# Nanobody recognition of a TNase-like domain

An arginine on one of the target's strands offers a binder several kinds of contact: a positive tip for pairing with an acid, a long stem for packing, and a backbone available for hydrogen bonding. It belongs to a TNase-like domain-containing protein from unclassified Flavobacteriaceae, and the binder here is a nanobody (VHH).

Target sequence: MKKLLLVLFFIPLVSFGQTHSIKRVIDGDTFIIDNGERVRMIGINAPELKDQFGIESKNHLEKLIQYKQVTLVKDDLTKNRDYFKRLLRYVYVGETDISLKMISDGFAKAYLKYKFSKAEQYKLAAKD

Starting nanobody: DVQLVESGGGLVQPGGSLRLSCAYSGSISSRLFMDWYRQAPGKERELVAGIDLAITNYADSTNYADSVKGRFTISRDSAKNTVYLQMNSLKPEDTAVYYCNALTVSDEGTYDYWGQGTQVTVSS

The two are predicted to dock like this:
């Protein structure tokens, strides 16, 4: 019996918007950009720094973004900011979705408790 | 509040070395990151190296821009509340004002502190 392969419709993010430099990566799902804003990445949950693999998760995100330009993309299904006033964003380096890469590389889990537009894509990446 | 005092800048010939120091003081009750930035004339301020003072192992706590990897080393002396940037094999392209930055992170938010900067000039 053939499994139905869910082919996600990848629409390239056509954003000729402003890119940001990274001021500091805090942990595997949170960082600060050059204007001082804290960013919480939509749809992932990384281990806390003090927990098992927390340092490895933070270091992996650092390798992906710390000295790169990132593009921040808002999701219409989420608030602009969470309770702690952090920006809720998808994060890209070029065409690479960094949240998705953190999941597929095994350094963060998909966080599916709240609705977001890329939830099915992130869920599939976590199973692999 | 955190106060920062940089020192160690100066004029050096290409291939030479300098060690920058950043002494930090004041209320530090939470996670502390220390970073070195630089700004060359006509350019934007850029991150050069950083250290997460919550992590004691240097391999896990430090990061470097590609342009300085292998030449610059960030380190700490916790007894003196000081962070250092050892700059070796200096090139004219390293000429800039170097700034120490402290970033504190707590449940209440993040706070950003800057030193006044120290000039590094690499010229023959």
């Amino acid at each position: 019996m053939k499994k139905l392969l869910l082919v996600l419709f990848f629409i390239p993010l056509v954003s000729f918007g402003q890119t940001h430099s990274i001021k500091r990566v805090i942990d595997g799902d949170t960082f600060i950009i050059d204007n001082g804003e804290r960013v919480r990445m939509i749809g992932i949950n990384a281990p806390e720094l003090k927990d098992q693999f927390g340092i490895e998760s933070k270091n992996h995100l650092e390798k992906l973004i710390q000295y790169k330009q990132v593009t921040l993309v808002k999701d219409d299904l989420t608030k602009n900011r969470d309770y702690f006033k952090r920006l809720l964003r998808y994060v890209y380096v070029g065409e690479t979705d960094i949240s998705l890469k953190m999941i597929s590389d095994g350094f963060a889990k998909a966080y599916l408790k709240y609705k977001f537009s890329k939830a099915e894509q992130y869920k599939l990446a976590a199973k692999d | 509040d955190v106060q920062l005092v940089e020192s160690g800048g100066g004029l050096v010939q290409p291939g030479g070395s300098l060690r920058l120091s950043c002494a930090y003081s004041g209320s530090i009750s939470s996670r502390l990151f220390m970073d070195w930035y630089r700004q060359a004339p006509g350019k934007e301020r850029e991150l050069v190296a950083g250290i997460d003072l919550a992590i004691t192992n240097y391999a896990d706590s430090t990061n470097y821009a590609d342009s300085v990897k292998g030449r610059f080393t960030i380190s700490r002396d916790s007894a003196k509340n000081t962070v250092y940037l050892q700059m070796n094999s200096l090139k004219p392209e390293d000429t800039a004002v170097y700034y120490c930055n402290a970033l504190t992170v707590s449940d209440e938010g993040t706070y950003d502190y800057w030193g006044q900067g120290t000039q590094v000039t690499v010229s023959s």

All structures and effects described here are computer predictions, with no laboratory measurement behind them. Residues are numbered consecutively along each chain, not by an antibody scheme.

The arginine is the target's Arg24. In the starting model it forms a salt bridge with the binder's Asp35, packs against Phe33 and Leu103, and hydrogen-bonds to the backbone of Ile51. Nearby, the target's Lys23 pairs with the binder's Asp112, while the binder's framework rests on the target's Gln66 and Tyr67. Each mutant is built on and compared with the template, meaning the best design up to that point.

## 1. Mutant A54L

The binder's Ala54, in CDR2, has no lasting contact with the target. Relative to the starting design, A54L is predicted to improve binding. The leucine just reaches the target's Leu49, and in CDR3 the binder's Asp107 now packs against the target's Phe84. A longer nonpolar side chain suits a leucine neighbour, although so light a touch may not explain the whole gain. A54L enters the template.

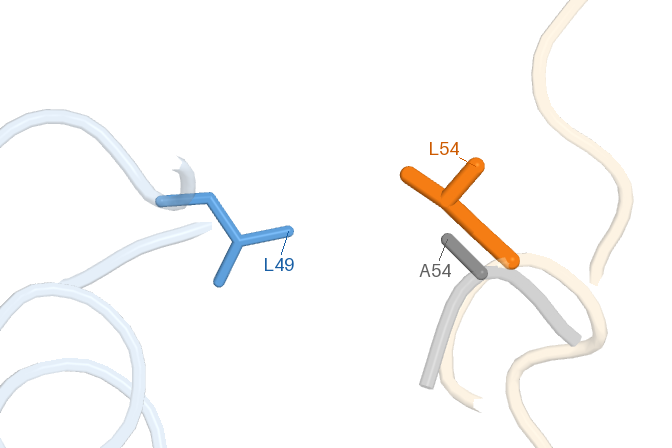
A54L beside the target's Leu49, with the old side chain in gray, the new one in orange and target residues in blue. These views use one predicted model apiece and draw its polar contacts as dashes; the description keeps to bonds found in a majority of the models.

## 2. Mutant D35L+G50Y+L103I

The binder's Asp35 pairs with the target's Arg24, Gly50 grazes Arg24 and Tyr67, and Leu103 lies against Lys23 and Arg24. Adding D35L+G50Y+L103I should make binding much weaker. No reliable arrangement of the complex emerges. Losing the salt bridge and placing a ring where glycine was are both plausible causes, but this mutant cannot separate them from the change at 103.

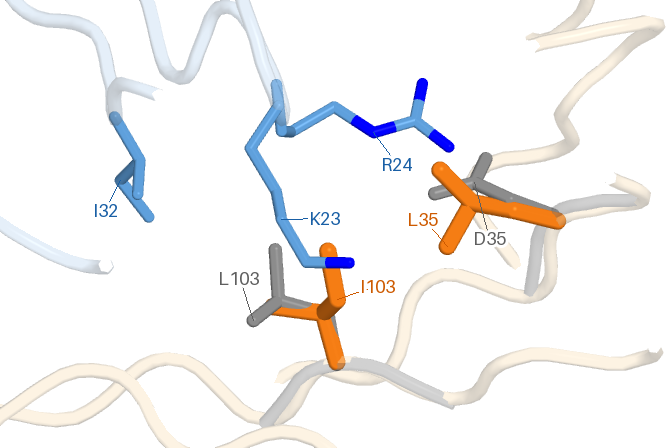
L103I and D35L laid onto the template's pose, with the target's Lys23, Arg24 and Ile32.

## 3. Mutant G50D+I51L+T110I

Next to Gly50, the binder's Ile51 bonds through its backbone to the target's Arg24. The binder's Thr110 packs against the target's Ile32 and Arg38 and hydrogen-bonds to the backbone of Gly36. In the calculation, G50D+I51L+T110I weakens binding sharply, leaving the nanobody's position uncertain. An aspartate near Arg24 sounds attractive, but there may be no room for it; the other two changes could also contribute.

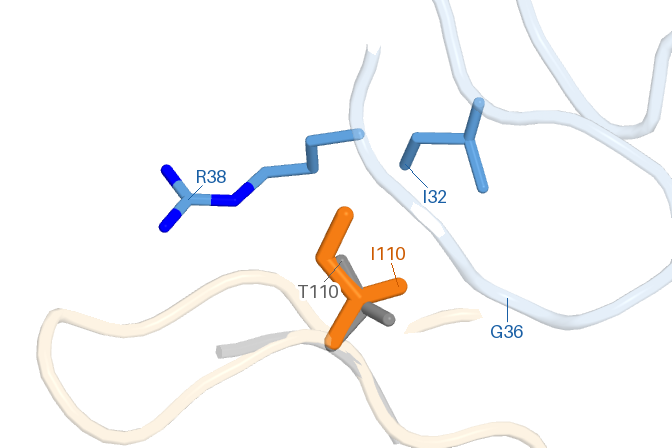
T110I laid onto the template's pose, with the target's Ile32, Gly36 and Arg38.

## 4. Mutant N101P

The binder's Asn101, at the base of CDR3, hydrogen-bonds to the target's Lys23. The sequence containing N101P is predicted to bind far more loosely, and it has no dependable docked structure. Proline lacks the side-chain amide and also restricts the backbone, so it may both remove the bond and distort the start of the loop.

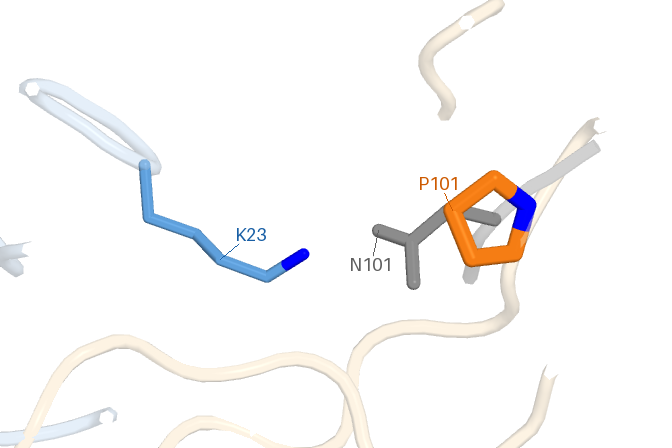
N101P laid onto the template's pose, with the target's Lys23.

## 5. Mutant R31L+L54F+D107L

The binder's Arg31 hydrogen-bonds to the backbone of the target's Ile26, while Leu54 brushes Leu49 and Asp107 rests on Phe84. With R31L+L54F+D107L, predicted binding goes down steeply. The model cannot place the binder with confidence. Leucine cannot reproduce an arginine's side-chain hydrogen bond, but with all three CDRs altered, the cause remains open.

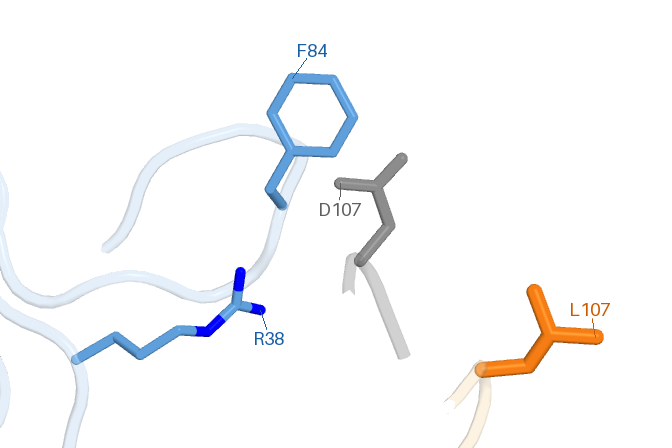
D107L laid onto the template's pose, with the target's Arg38 and Phe84.

## 6. Mutant F33L

The binder's Phe33, in CDR1, packs against the target's Arg24 and Ile26. The predicted effect of F33L is to reduce binding greatly, and no trustworthy interface remains to inspect. Since leucine is also hydrophobic, the position probably needs the size and flat face of the ring, which can lie along an arginine while touching an isoleucine.

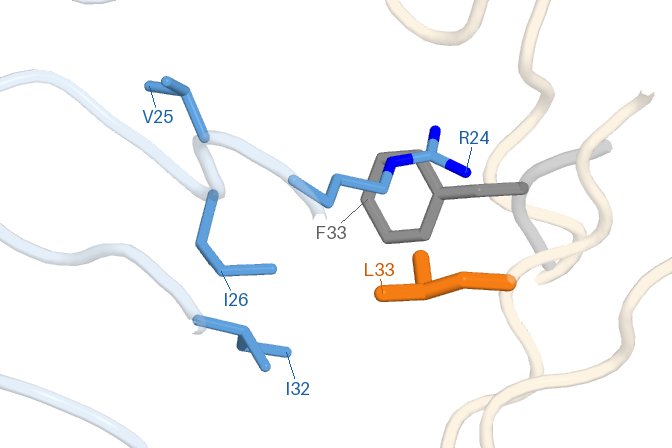
F33L with the target's Arg24, Val25, Ile26 and Ile32.

## 7. Mutant F33Y+D35R+D107N

The binder's Phe33 and Asp35 both engage the target's Arg24, and Asp107 contacts Phe84. Adding F33Y+D35R+D107N should make binding far weaker. The prediction settles on no clear binding mode. D35R is the natural suspect, because it faces Arg24 with another positive charge. Whether tyrosine at 33 or asparagine at 107 would be tolerated alone is unknown.

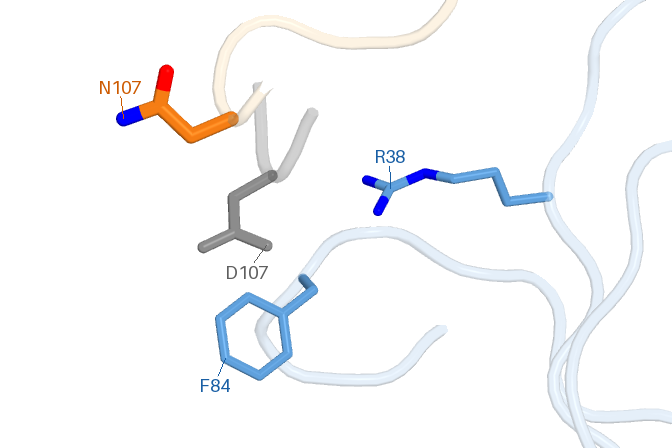
D107N laid onto the template's pose, with the target's Arg38 and Phe84.

## 8. Mutant L54D+D107P+T110V

The binder's Leu54 skims the target's Leu49, Asp107 meets Phe84, and Thr110 contacts Ile32, Gly36 and Arg38. In the computed comparison, L54D+D107P+T110V leaves binding about the same.

The binder's Asp54 makes no steady contact and Pro107 only grazes the target's Arg38. Val110 keeps the packing on Ile32 and Arg38 without the bond to Gly36. The hydrogen bonds from the binder's Arg31 and Ile51 also disappear. These contacts do not explain why the prediction holds up, though they suggest that threonine's hydroxyl is dispensable. The template is unchanged.

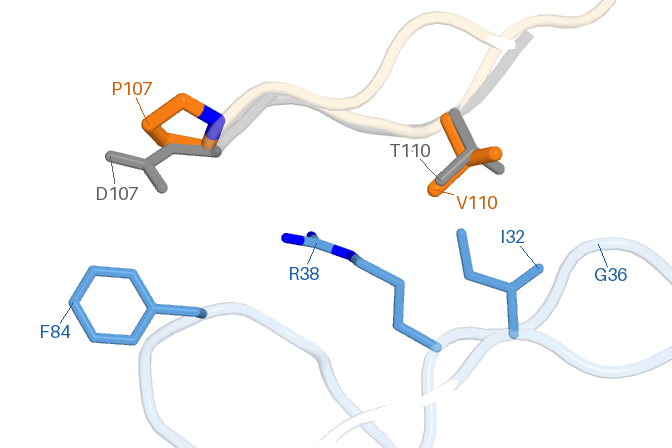
T110V and D107P with the target's Ile32, Gly36, Arg38 and Phe84.

## 9. Mutant D52E+N101K+L103M

The binder's Asp52, which paired with the target's Lys58 in the starting design, now lightly touches Arg24. Asn101 bonds to the target's Lys23, and Leu103 packs on Lys23 and Arg24. The sequence containing D52E+N101K+L103M is expected to bind much more loosely, with no well-defined complex. Lysine at 101 could repel the target's Lys23, although the two milder substitutions cannot be cleared.

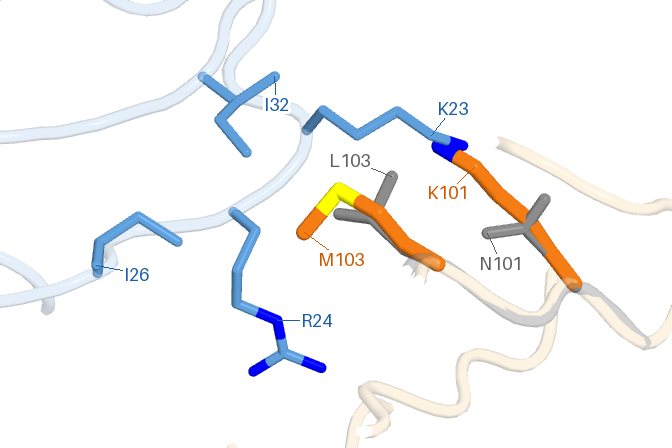
L103M and N101K laid onto the template's pose, with the target's Lys23, Arg24, Ile26 and Ile32.

## 10. Mutant G50F

The binder's Gly50 sits just within reach of the target's Arg24 and Tyr67. With G50F alone, modelled binding falls a long way, and the docking becomes unreliable. The proteins probably approach too closely here to admit a ring. Crowding would also fit the earlier mutants carrying tyrosine or aspartate at this position.

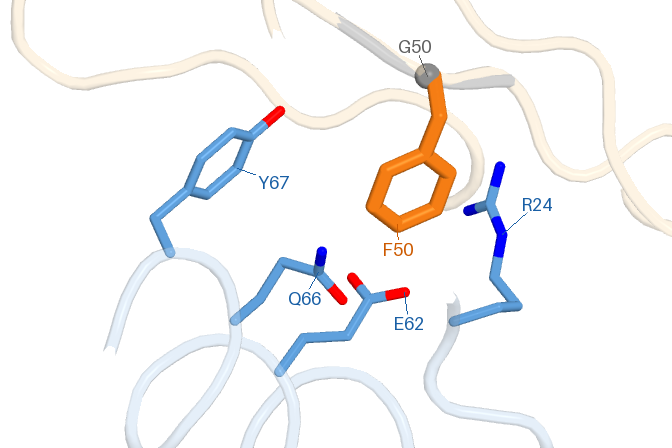
G50F laid onto the template's pose, with the target's Arg24, Glu62, Gln66 and Tyr67.

## 11. Mutant G109A

The binder's Gly109, in CDR3, makes glancing contact with the target's Arg38. What G109A does to predicted binding is improve it. The alanine has no persistent target contact, so direct packing does not account for the gain. It may instead steady the loop, since alanine allows fewer backbone conformations than glycine. G109A joins A54L in the template.

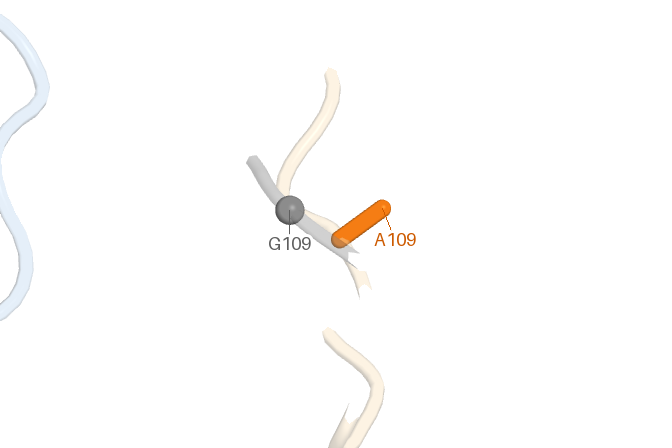
G109A, with no target residue close enough to be drawn.

## 12. Mutant E108F

The binder's Glu108 only brushes the target's Arg38. Adding E108F should make binding essentially no different. The new ring packs against the target's Tyr83 and Phe84, and its backbone hydrogen-bonds to Arg38, but the binder's Ser106 loses its own backbone bond to that arginine. The loop appears to trade one set of interactions for another, and the template stays as it is.

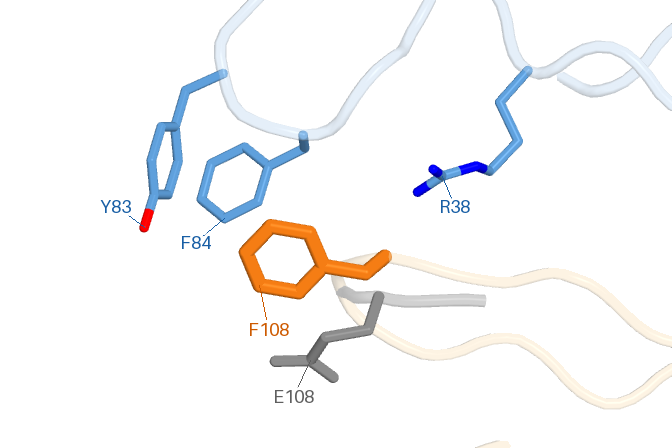
E108F with the target's Arg38, Tyr83 and Phe84.

## 13. Mutant Y58D+E108F+T110F

The binder's Tyr58 has no regular contact with the target, Glu108 grazes Arg38, and Thr110 now packs only on Ile32. In the calculation, Y58D+E108F+T110F strengthens binding.

The binder's Phe110 spreads across the target's Lys23, Ile32, Gly36 and Arg38. Phe108 again meets Tyr83 and Phe84 and bonds to Arg38 through its backbone, while Asp58 stays out of contact. Hydrogen bonds from the binder's Asp60 to Asn59 and from Ser106 to Arg38 are lost.

Because E108F alone is neutral, the gain seems to need at least one of its companions. The broad ring at 110 is the likelier contributor, since it can cover the target's isoleucine and the stems of the basic residues, but it is not tested separately. All three changes enter the template.

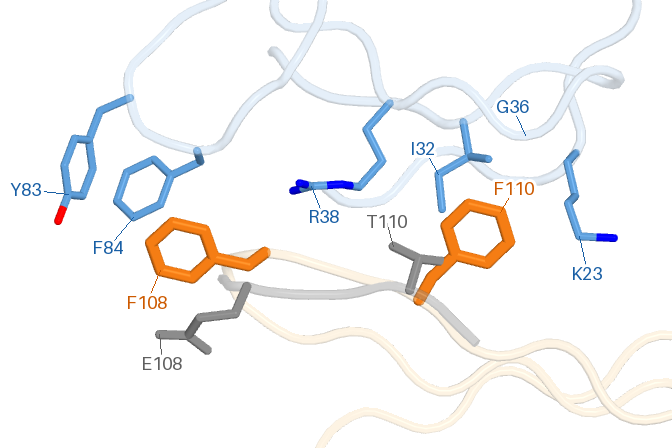
T110F and E108F with the target's Lys23, Ile32, Gly36, Arg38, Tyr83 and Phe84.

## 14. Mutant D35L+G50A+V105I

The binder's Asp35 still pairs with the target's Arg24, Gly50 lies near Arg24 and Tyr67, and Val105 packs against Ile26. The sequence containing D35L+G50A+V105I is predicted to bind far more loosely, without a credible pose. The changes at 50 and 105 add little bulk, which casts suspicion on the lost salt bridge, though even a methyl group might crowd position 50.

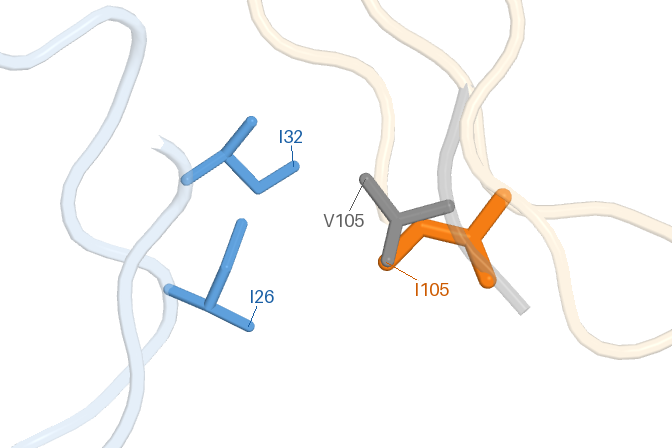
V105I laid onto the template's pose, with the target's Ile26 and Ile32.

## 15. Mutant I51W

The binder's Ile51 hydrogen-bonds through its backbone to the target's Arg24. With I51W, predicted binding goes down. The tryptophan keeps only a faint contact with Arg24, the binder's Asp60 loses a backbone bond to the target's Asn59, and the binder's Arg31 comes close to the like-charged Lys58 of the target. The bulky side chain probably shifts CDR2, showing how a side-chain change can cost a backbone bond.

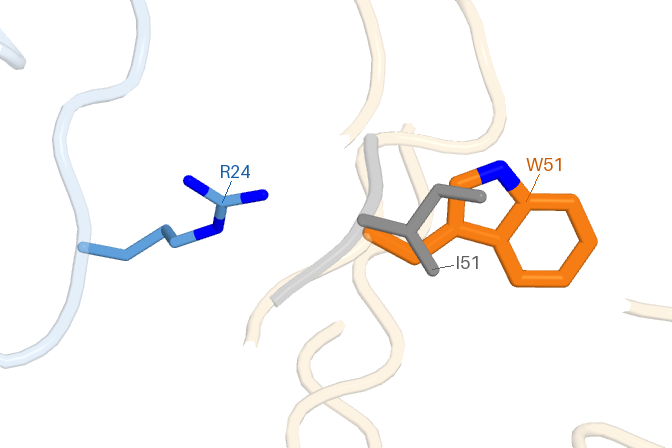
I51W with the target's Arg24.

## 16. Mutant D52K

The binder's Asp52 lightly touches the target's Arg24 and Lys58. The predicted effect of D52K is a large reduction in binding, with the nanobody's placement left unresolved. A lysine between two positive target residues is likely to be repelled, so charge may matter even where direct contact is slight.

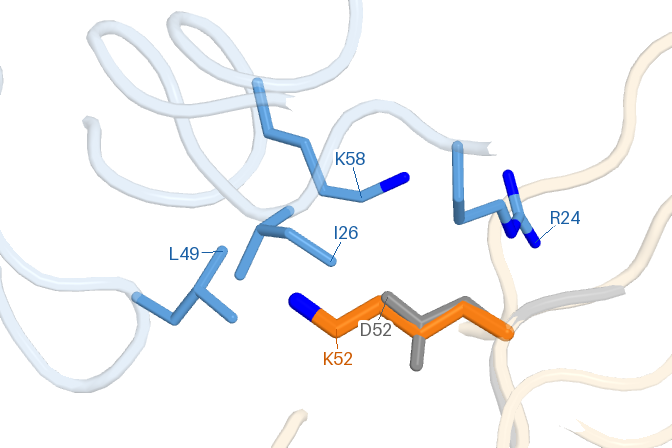
D52K laid onto the template's pose, with the target's Arg24, Ile26, Leu49 and Lys58.

## 17. Mutant D35F

The binder's Asp35 forms the salt bridge with the target's Arg24. Adding D35F should make binding much weaker, and the model finds no convincing complex. Phenylalanine removes the charge and adds bulk. Together with the mutants carrying leucine or arginine here, this single change suggests that Arg24 needs a compact acidic partner.

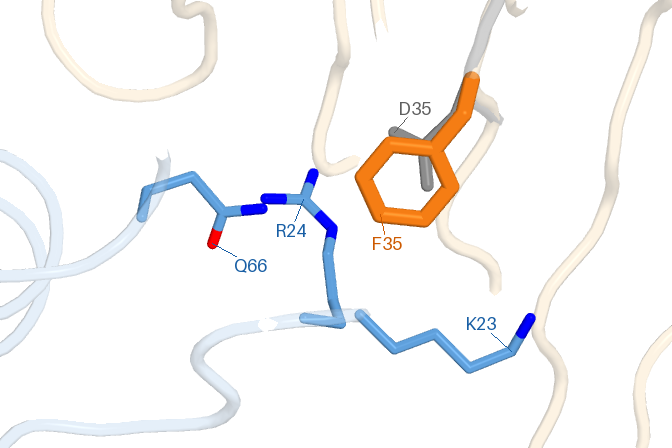
D35F laid onto the template's pose, with the target's Lys23, Arg24 and Gln66.

## What the target asks of a binder

The best design is mutant 13, which carries A54L+Y58D+E108F+G109A+T110F. Its interface is modelled with confidence, and it is predicted to bind far better than the starting nanobody.

Final nanobody: DVQLVESGGGLVQPGGSLRLSCAYSGSISSRLFMDWYRQAPGKERELVAGIDLLITNDADSTNYADSVKGRFTISRDSAKNTVYLQMNSLKPEDTAVYYCNALTVSDFAFYDYWGQGTQVTVSS

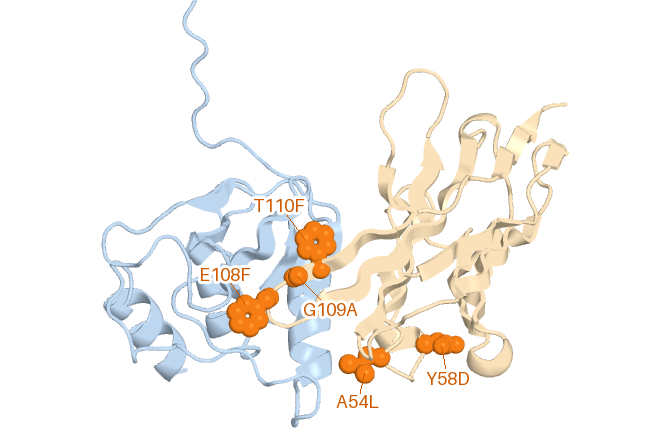
The final complex, with the target in pale blue, the binder in pale orange and side chains that differ from the start as orange spheres.

The predictions favor preserving the binder's arrangement around the target's Arg24: aspartate at 35, phenylalanine at 33, glycine at 50, isoleucine at 51 and aspartate at 52. Near the target's Lys23, they favor keeping Asn101 and the salt bridge from Asp112, although 112 is never varied. The binder's Leu103 and Val105 add nonpolar packing on Arg24 and Ile26. Its framework residues Leu47, Asn63 and Ala65 cover the target's Tyr67, but are likewise untested.

The predicted gains lie farther out. They come with leucine at binder position 54, alanine at 109, and a combination of Asp58 with phenylalanines at 108 and 110, whose rings cover the target's Tyr83 and Phe84 and the patch around Ile32. The predictions argue against bulk at 50 or 51, a smaller aliphatic residue at 33, proline at 101, loss of the acid at 35, and positive charge facing the target's Arg24 and Lys58.